# Tuning a minibinder against ribosomal protein uL10

The surface this binder covered was a mostly helical, leucine-rich stretch near the C-terminus of large ribosomal subunit protein uL10 from Calditrichota, bordered by charged and polar residues. All structures and outcomes here were computed, and none was checked by experiment.

Target sequence: MPTQKKIELVNEFAERFKSSKSIFLADFSGINVDKTTVLRRSFREANVHYCVVKNTLAKRSLDEAGIEGLNGMLKGMTAFAFSDEDAVAPIKVIKAFNRQQGKNDKVVVVKGCLFEGRVFDAEKADALSELPSREQLLAQLLGLLNAPMTNLVNVFAATGRKLVGTLESLKSQKSQ

Starting binder, 68 residues: SFKKKKLKKKLEKKFKKFLKKFKIVGFSKKELKEVEKIGEYMIDAALADENFENAEILADRLDEINNN

Modelled complex:
Amino acid sequence: MPTQKKIELVNEFAERFKSSKSIFLADFSGINVDKTTVLRRSFREANVHYCVVKNTLAKRSLDEAGIEGLNGMLKGMTAFAFSDEDAVAPIKVIKAFNRQQGKNDKVVVVKGCLFEGRVFDAEKADALSELPSREQLLAQLLGLLNAPMTNLVNVFAATGRKLVGTLESLKSQKSQ
Amino acid sequence: SFKKKKLKKKLEKKFKKFLKKFKIVGFSKKELKEVEKIGEYMIDAALADENFENAEILADRLDEINNN
Repeated sequence: MPTQKKIELVNEFAERFKSSKSIFLADFSGINVDKTTVLRRSFREANVHYCVVKNTLAKRSLDEAGIEGLNGMLKGMTAFAFSDEDAVAPIKVIKAFNRQQGKNDKVVVVKGCLFEGRVFDAEKADALSELPSREQLLAQLLGLLNAPMTNLVNVFAATGRKLVGTLESLKSQKSQ
Repeated sequence: SFKKKKLKKKLEKKFKKFLKKFKIVGFSKKELKEVEKIGEYMIDAALADENFENAEILADRLDEINNN
């Protein structure tokens, strides 16, 4: 029989599942306390909420949130990394942590994710770490604009002030 | 002309593939519209010459970006 406290936890996680830009599911088995502390700090600095949820509680919360396709990943010890702001932050933090591990050290294994409303398996979730950064994408766009056929005055007329300011900043960095 | 129209569709498809990366990374709806407008301008400018050399250069650059 679920307690009132368990019902409140299910509702809390269901709301978090619905409101996050990304949710990554990870297996952290065998990672010692000292390394887990480092990992938790890295998540905190990236504004990623990281917690361990019992599989039965997570299943109920996912069902309450109406999310399909993640239940099969709820095997063994499962941690959740939620991001409300930067959808790629959780996977980038995990990959950076794993790069710091020695050859014989245990790593965090990504099981899958809910990313911008889409469910990805482990392979596809891992590949999201290879997405270029915001600044790299804007630099690629700037590279296209430096062609002889492009008139920057007309680009300014076609765009908003915020994006134009970012492109001008990147142009100044590149010309150094 | 038929060649210009065909090449424009080709460039639009390649730029749309590039634009999807901006969406996945989390650019806002307003920012995505601005990037799309930049793309429309670049494609129209590349198609302005009669020999379409700039359009082929743009296509090659988009292929390089999309394949990396």

In the starting model, the binder's three helices laid F18, F22, F27, V35, I38 and M42 across target L137, L138, L141, L144 and L145. Binder E31 formed a salt bridge with target R134. Each mutant was compared with the reference, meaning the best design up to that point.

## 1. E34A, V35A, Y41F and L62V

Binder E34 touched target G160 and L163, V35 touched L141, Y41 lay against T150, N154 and V155, and L62 grazed L144. With these four substitutions, the modelled complex seemed more loosely bound.

No reliable pose emerged. The substitutions removed groups that had hydrogen-bonded to the target backbone at G160 and N151, and trimmed nonpolar bulk, so either loss could have contributed.

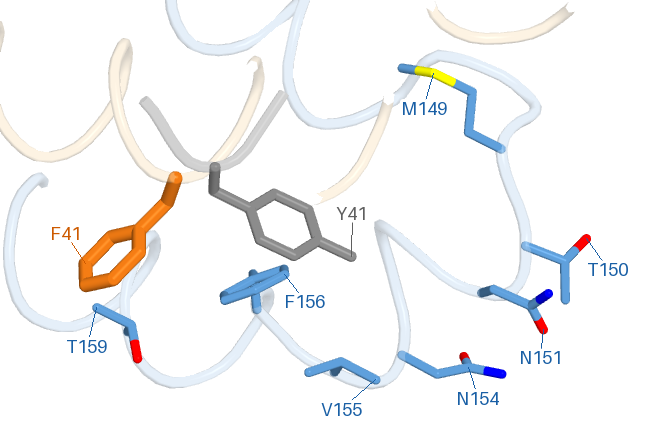
Binder Y41F near target T150, N151, N154 and V155, with the old side chain gray, the new one orange and target residues blue. Dashes in these pictures mark polar contacts in a single prediction; the description keeps to bonds found in a majority of the models.

## 2. F2D, K21L and I24R

In binder helix 1, F2 had no lasting target contact, K21 rested on target L137, and I24 met target F115 and L131. Together, the substitutions yielded a tighter predicted binder, which became the reference.

L21 stayed on L137, a natural partner for leucine. R24 kept L131 and added a salt bridge to target E116. The backbones of binder V25 and G26 gained hydrogen bonds to target A87 and target K21, respectively, although binder Y41 lost its hydrogen bond and L58 left target M149. The new polar links plausibly outweighed those losses, but no substitution could be credited alone.

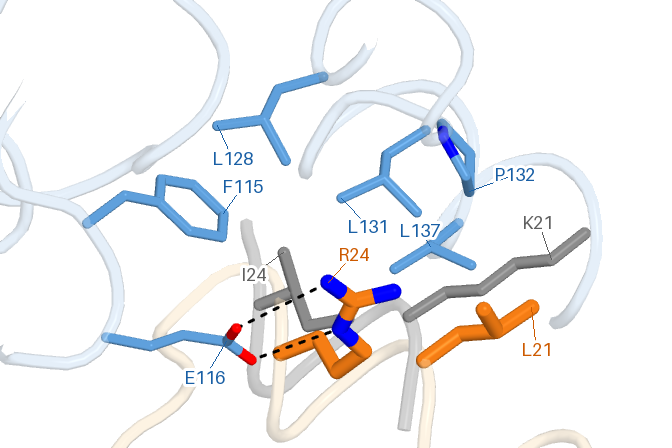
Binder I24R and K21L with target F115, E116, L131 and L137.

## 3. F15M, R24Y, E31N and I65V

Binder F15 touched target L141, R24 and E31 paired with target E116 and R134, and I65 met target Q140 and L144. The prediction put this mutant far behind the reference.

The binder could not be placed with confidence. Removing the charges behind both salt bridges was a likely cause, though the other two substitutions may have added to it.

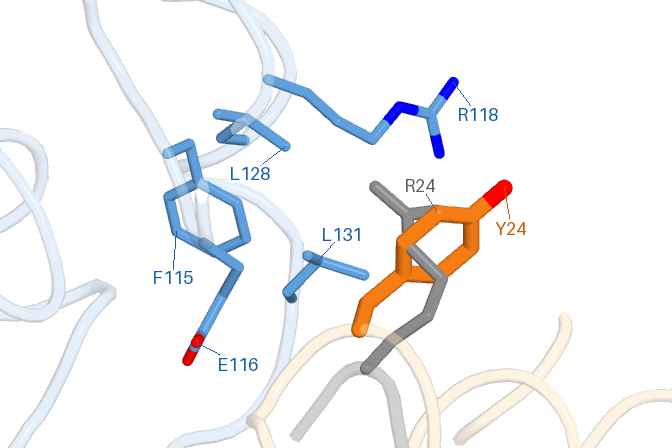
Binder R24Y with target F115, E116 and L131.

## 4. I65D

Near the end of binder helix 3, I65 lay against target Q140 and L144. I65D yielded a binder expected to grip the target more firmly, and it was carried forward.

D65 kept only Q140, while binder F15 and F18 lost contacts with target L141 and L137, respectively. A polar side chain may have suited this spot beside a glutamine, but the contacts alone did not explain the gain.

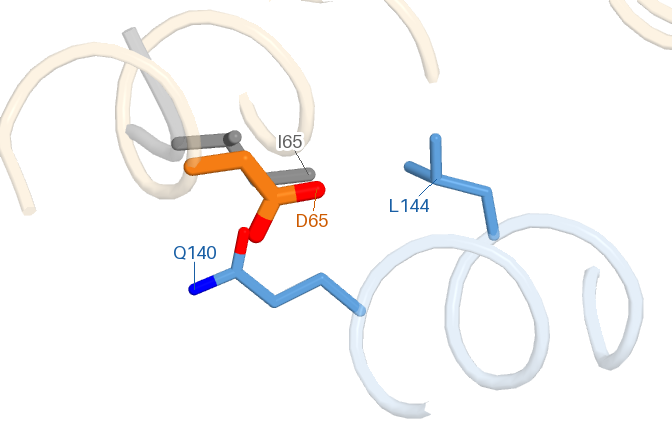
Binder I65D beside target Q140 and L144.

## 5. K3R

K3, at the start of binder helix 1, made no persistent contact with the target. With K3R, the complex was predicted to be more loosely bound.

Arginine kept the positive charge and found no steady partner either, so the interface offered no explanation.

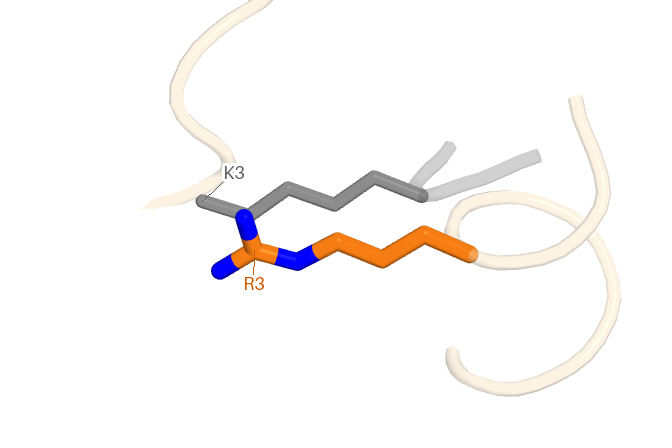
Binder K3R, with no target residue close enough to draw.

## 6. S28W, K37Y and N68E

Binder loop residue S28 brushed target K21, K37 in helix 2 rested on target A158, and the terminal N68 skimmed target E130, P132 and Q140. Applied to the reference, these substitutions yielded a far looser binder in the prediction.

There was no trustworthy pose to inspect. Two new aromatic rings may have crowded the interface, but their effects could not be separated from that of N68E.

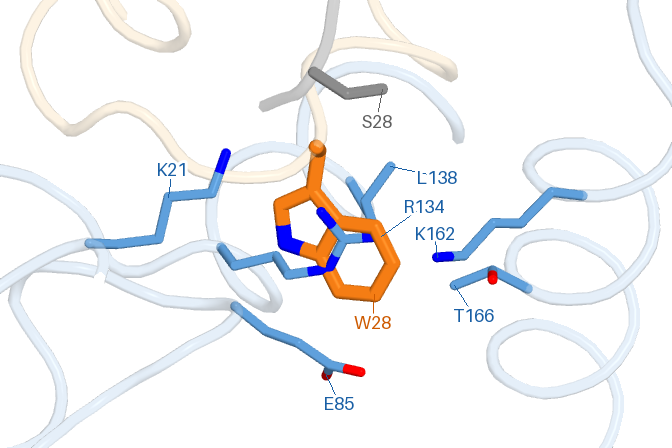
Binder S28W, overlaid on the reference's pose, near target K21, E85 and R134.

## 7. K37V

Here binder K37, the neighbour of target A158, was changed alone. If tested, K37V would be expected to come out far behind the reference.

Its position on the target was uncertain. Valine is short, branched near the backbone and less suited to helices than lysine, so it may have lost reach or unsettled helix 2. Loss of charge, shared with K37Y, was another possibility.

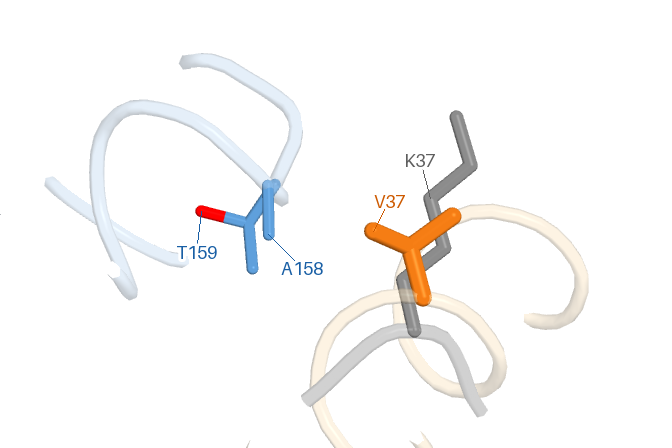
Binder K37V, overlaid on the reference's pose, beside target A158 and T159.

## 8. R24L

Binder R24 lay against target L131 and paired with target E116. R24L yielded a binder predicted to grip much less firmly.

Leucine touched target F115 and L131, as the original isoleucine had. The salt bridge disappeared, along with the backbone hydrogen bond between binder V25 and target A87. This single substitution suggested that nonpolar packing could not replace the charge pair, and that arginine had contributed to the gain in mutant 2.

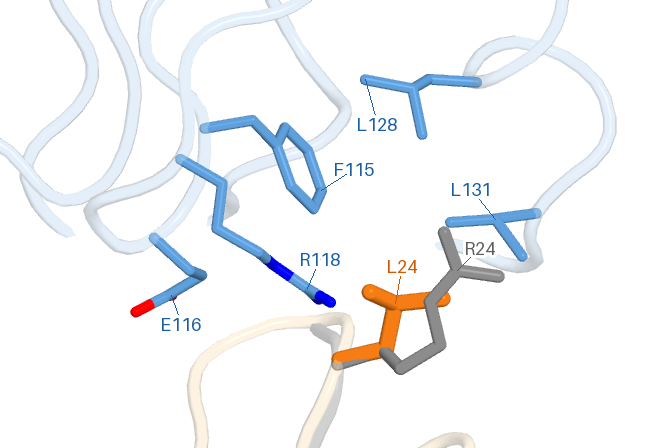
Binder R24L with target F115, E116 and L131.

## 9. F27Y, E34Q, V35W and K37M

Binder F27 sat against target R134 and L138. In helix 2, E34 met target T159, G160 and L163, V35 met L141, and K37 met A158. With all four substitutions, the computed complex seemed far more loosely bound.

No dependable arrangement was found. Tryptophan may have been too large for the space beside target L141, and the mutant also gave up K37, already sensitive on its own.

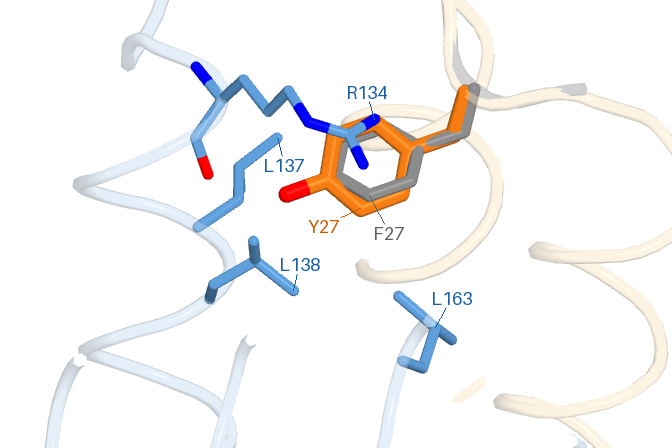
Binder F27Y, overlaid on the reference's pose, among target R134, L137, L138 and L163.

## 10. L21I, I38T, Y41S and N54I

Binder L21 touched target L137, and I38 met target L141, L145 and T159. Y41 covered target T150, N154 and V155, while N54 grazed target P148 and M149. These substitutions yielded a much looser predicted binder.

The new contacts could not be read reliably. I38T and Y41S put smaller, polar side chains where helix 2 had supplied broad packing, which probably left the target's nonpolar surface poorly covered.

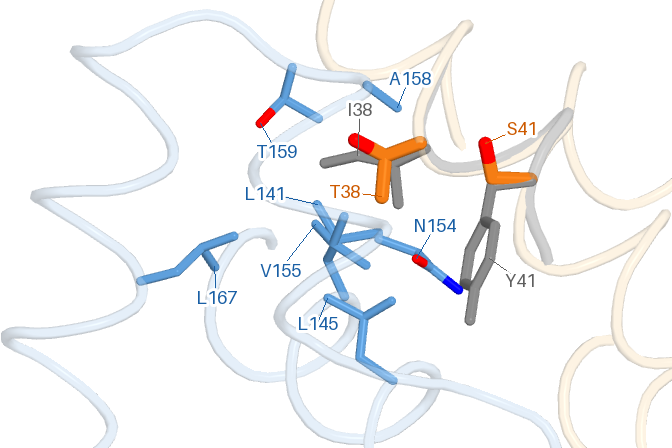
Binder I38T and Y41S, overlaid on the reference's pose, with target L141, L145, N154 and V155.

## 11. L21T, M42F, N54L and D65Y

Binder L21 contacted target L137, M42 contacted L144 and L145, N54 lightly met P148 and M149, and D65 touched Q140. In a test, this mutant would be expected to trail the reference by a wide margin.

All four new residues found target partners: T21 had P132 and L137, F42 had L144 and L145, L54 had P148 and N151, and Y65 had Q140 and L144. Those contacts did not account for the drop. Possibly a rigid ring fitted the leucines less well than flexible methionine, or bulk at position 65 was unhelpful.

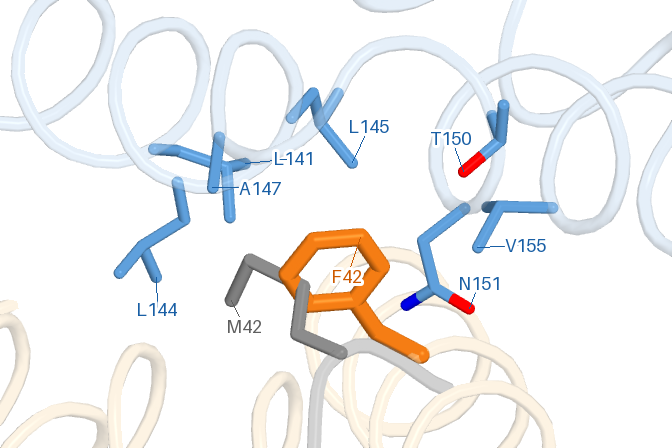
Binder M42F with target L141, L144 and L145.

## 12. F22M

F22 in binder helix 1 lay across target L137 and L141. F22M yielded a binder modelled to grip about as firmly as the reference, which stayed unchanged.

M22 kept only L137. Binder F18 and F27 picked up target L137 and binder L21 reached target P132, while F18 lost target L144. The neighbours apparently adjusted enough to accommodate another sizeable nonpolar residue.

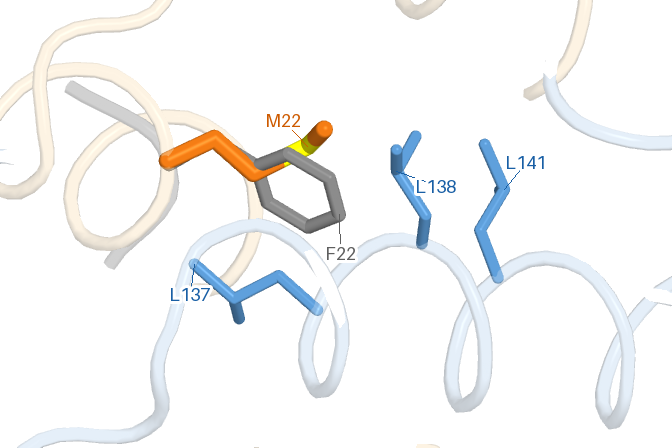
Binder F22M with target L137, L138 and L141.

## 13. E31Q

E31 in binder helix 2 formed the salt bridge with target R134. With E31Q, the predicted complex was far more loosely bound.

Q31 lost that pairing and touched target L170 instead. Because glutamine is nearly the same size as glutamate but neutral, this pointed to the negative charge as the important feature. The earlier mutant containing E31N fitted that reading.

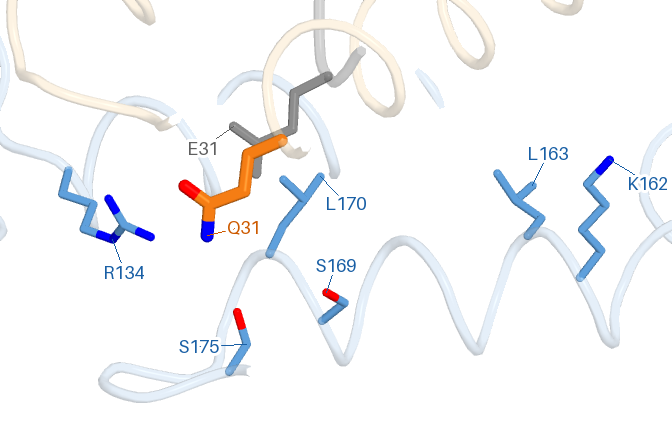
Binder E31Q with target R134, K162 and L170.

## 14. K3R, E64K, D65N and N68Q

Binder K3 and E64 had no stable target partners, D65 touched target Q140, and N68 only skimmed target E130, P132 and Q140. Together, the substitutions yielded a binder predicted to be tighter, and all four entered the reference.

R3 and K64 remained without steady contacts. N65 stayed against Q140, and Q68 hydrogen-bonded to it, perhaps thanks to glutamine's extra reach. That bond was a plausible contributor, though never isolated. K3R had been unfavorable alone and may simply have been carried along.

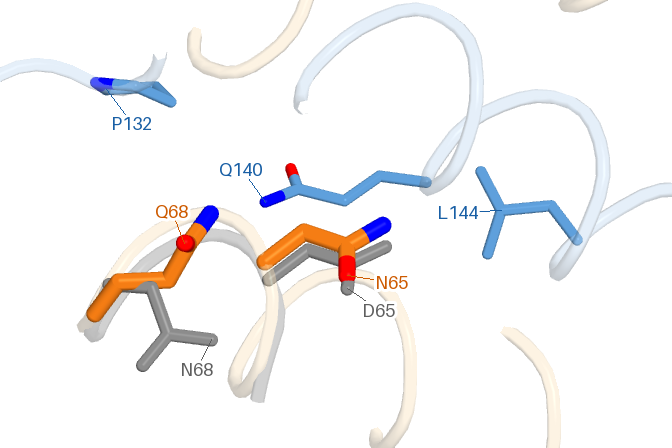
Binder D65N and N68Q with target P132, Q140 and L144.

## 15. L21K, R24E, Y41A and N65A

Binder L21 rested on target L137, R24 paired with target E116, Y41 covered target T150, N154 and V155, and N65 met target Q140. If tested, this mutant would be predicted to finish far behind the reference.

Binder K21 still reached L137, but E24 only grazed target F115 and L131, A41 kept just V155, and A65 hardly reached Q140. Binder V25 lost its hydrogen bond to target A87 and its contact with R134, and binder R61 left target L144. Repulsion between E24 and E116, combined with reduced packing, was a reasonable explanation.

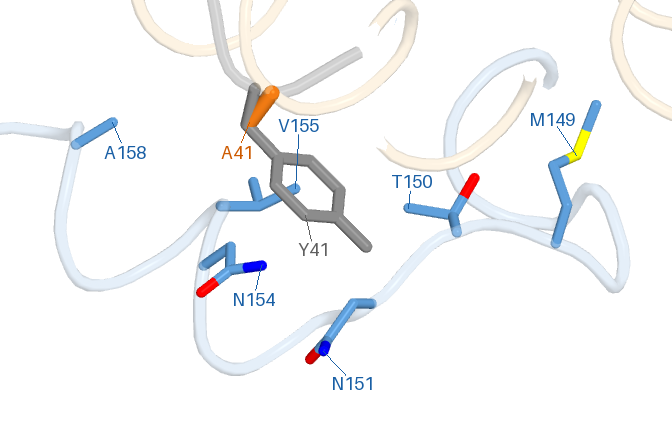
Binder Y41A with target T150, N154 and V155.

## 16. R24M, G26L, E31L and N65R

Binder R24 and E31 held the salt bridges to target E116 and R134, the G26 backbone bonded to target K21, and N65 touched target Q140. These substitutions yielded a binder expected to grip far less firmly than the reference.

No convincing pose was obtained. Losing both charges was a likely cause, given mutants 8 and 13. Replacing glycine may also have strained the loop.

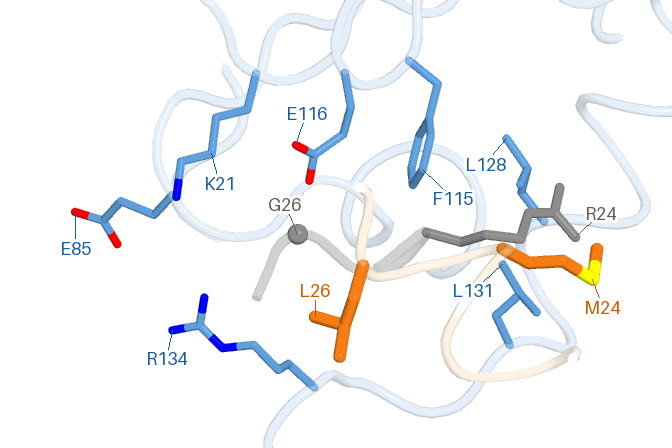
Binder R24M and G26L with target K21, E116, L131 and R134.

## What the predictions favored

The best design was mutant 14, with a confidently modelled interface and much stronger predicted binding than the start. It carried F2D, K3R, K21L, I24R, E64K, I65N and N68Q.

Final binder: SDRKKKLKKKLEKKFKKFLKLFKRVGFSKKELKEVEKIGEYMIDAALADENFENAEILADRLDKNNNQ

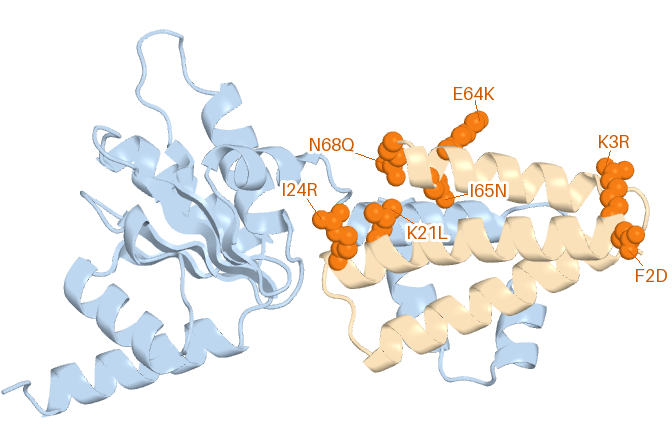
The whole final complex, with the target pale blue, the binder pale orange and side chains that differ from the start as orange spheres.

The predictions favored a nonpolar face over the target's leucines, built from binder F18, L21, F22, V25, F27, V35, I38 and M42, with Y41 extending it over target T150, N154 and V155. Methionine served about equally well at position 22. The other positions in this face were changed only in groups or not at all, so their individual needs were less certain.

Around that face, the clearest preferences were arginine at binder position 24 for target E116, glutamate at 31 for target R134, and lysine over valine at 37. Near target Q140, the favored designs had a small polar residue at 65, and the best added glutamine at 68.

Above all, the predictions argued against removing either salt bridge. More tentatively, they disfavored shrinking the packing residues of helix 2, or adding bulk at positions 35 and 42 or in the loop from 26 to 28.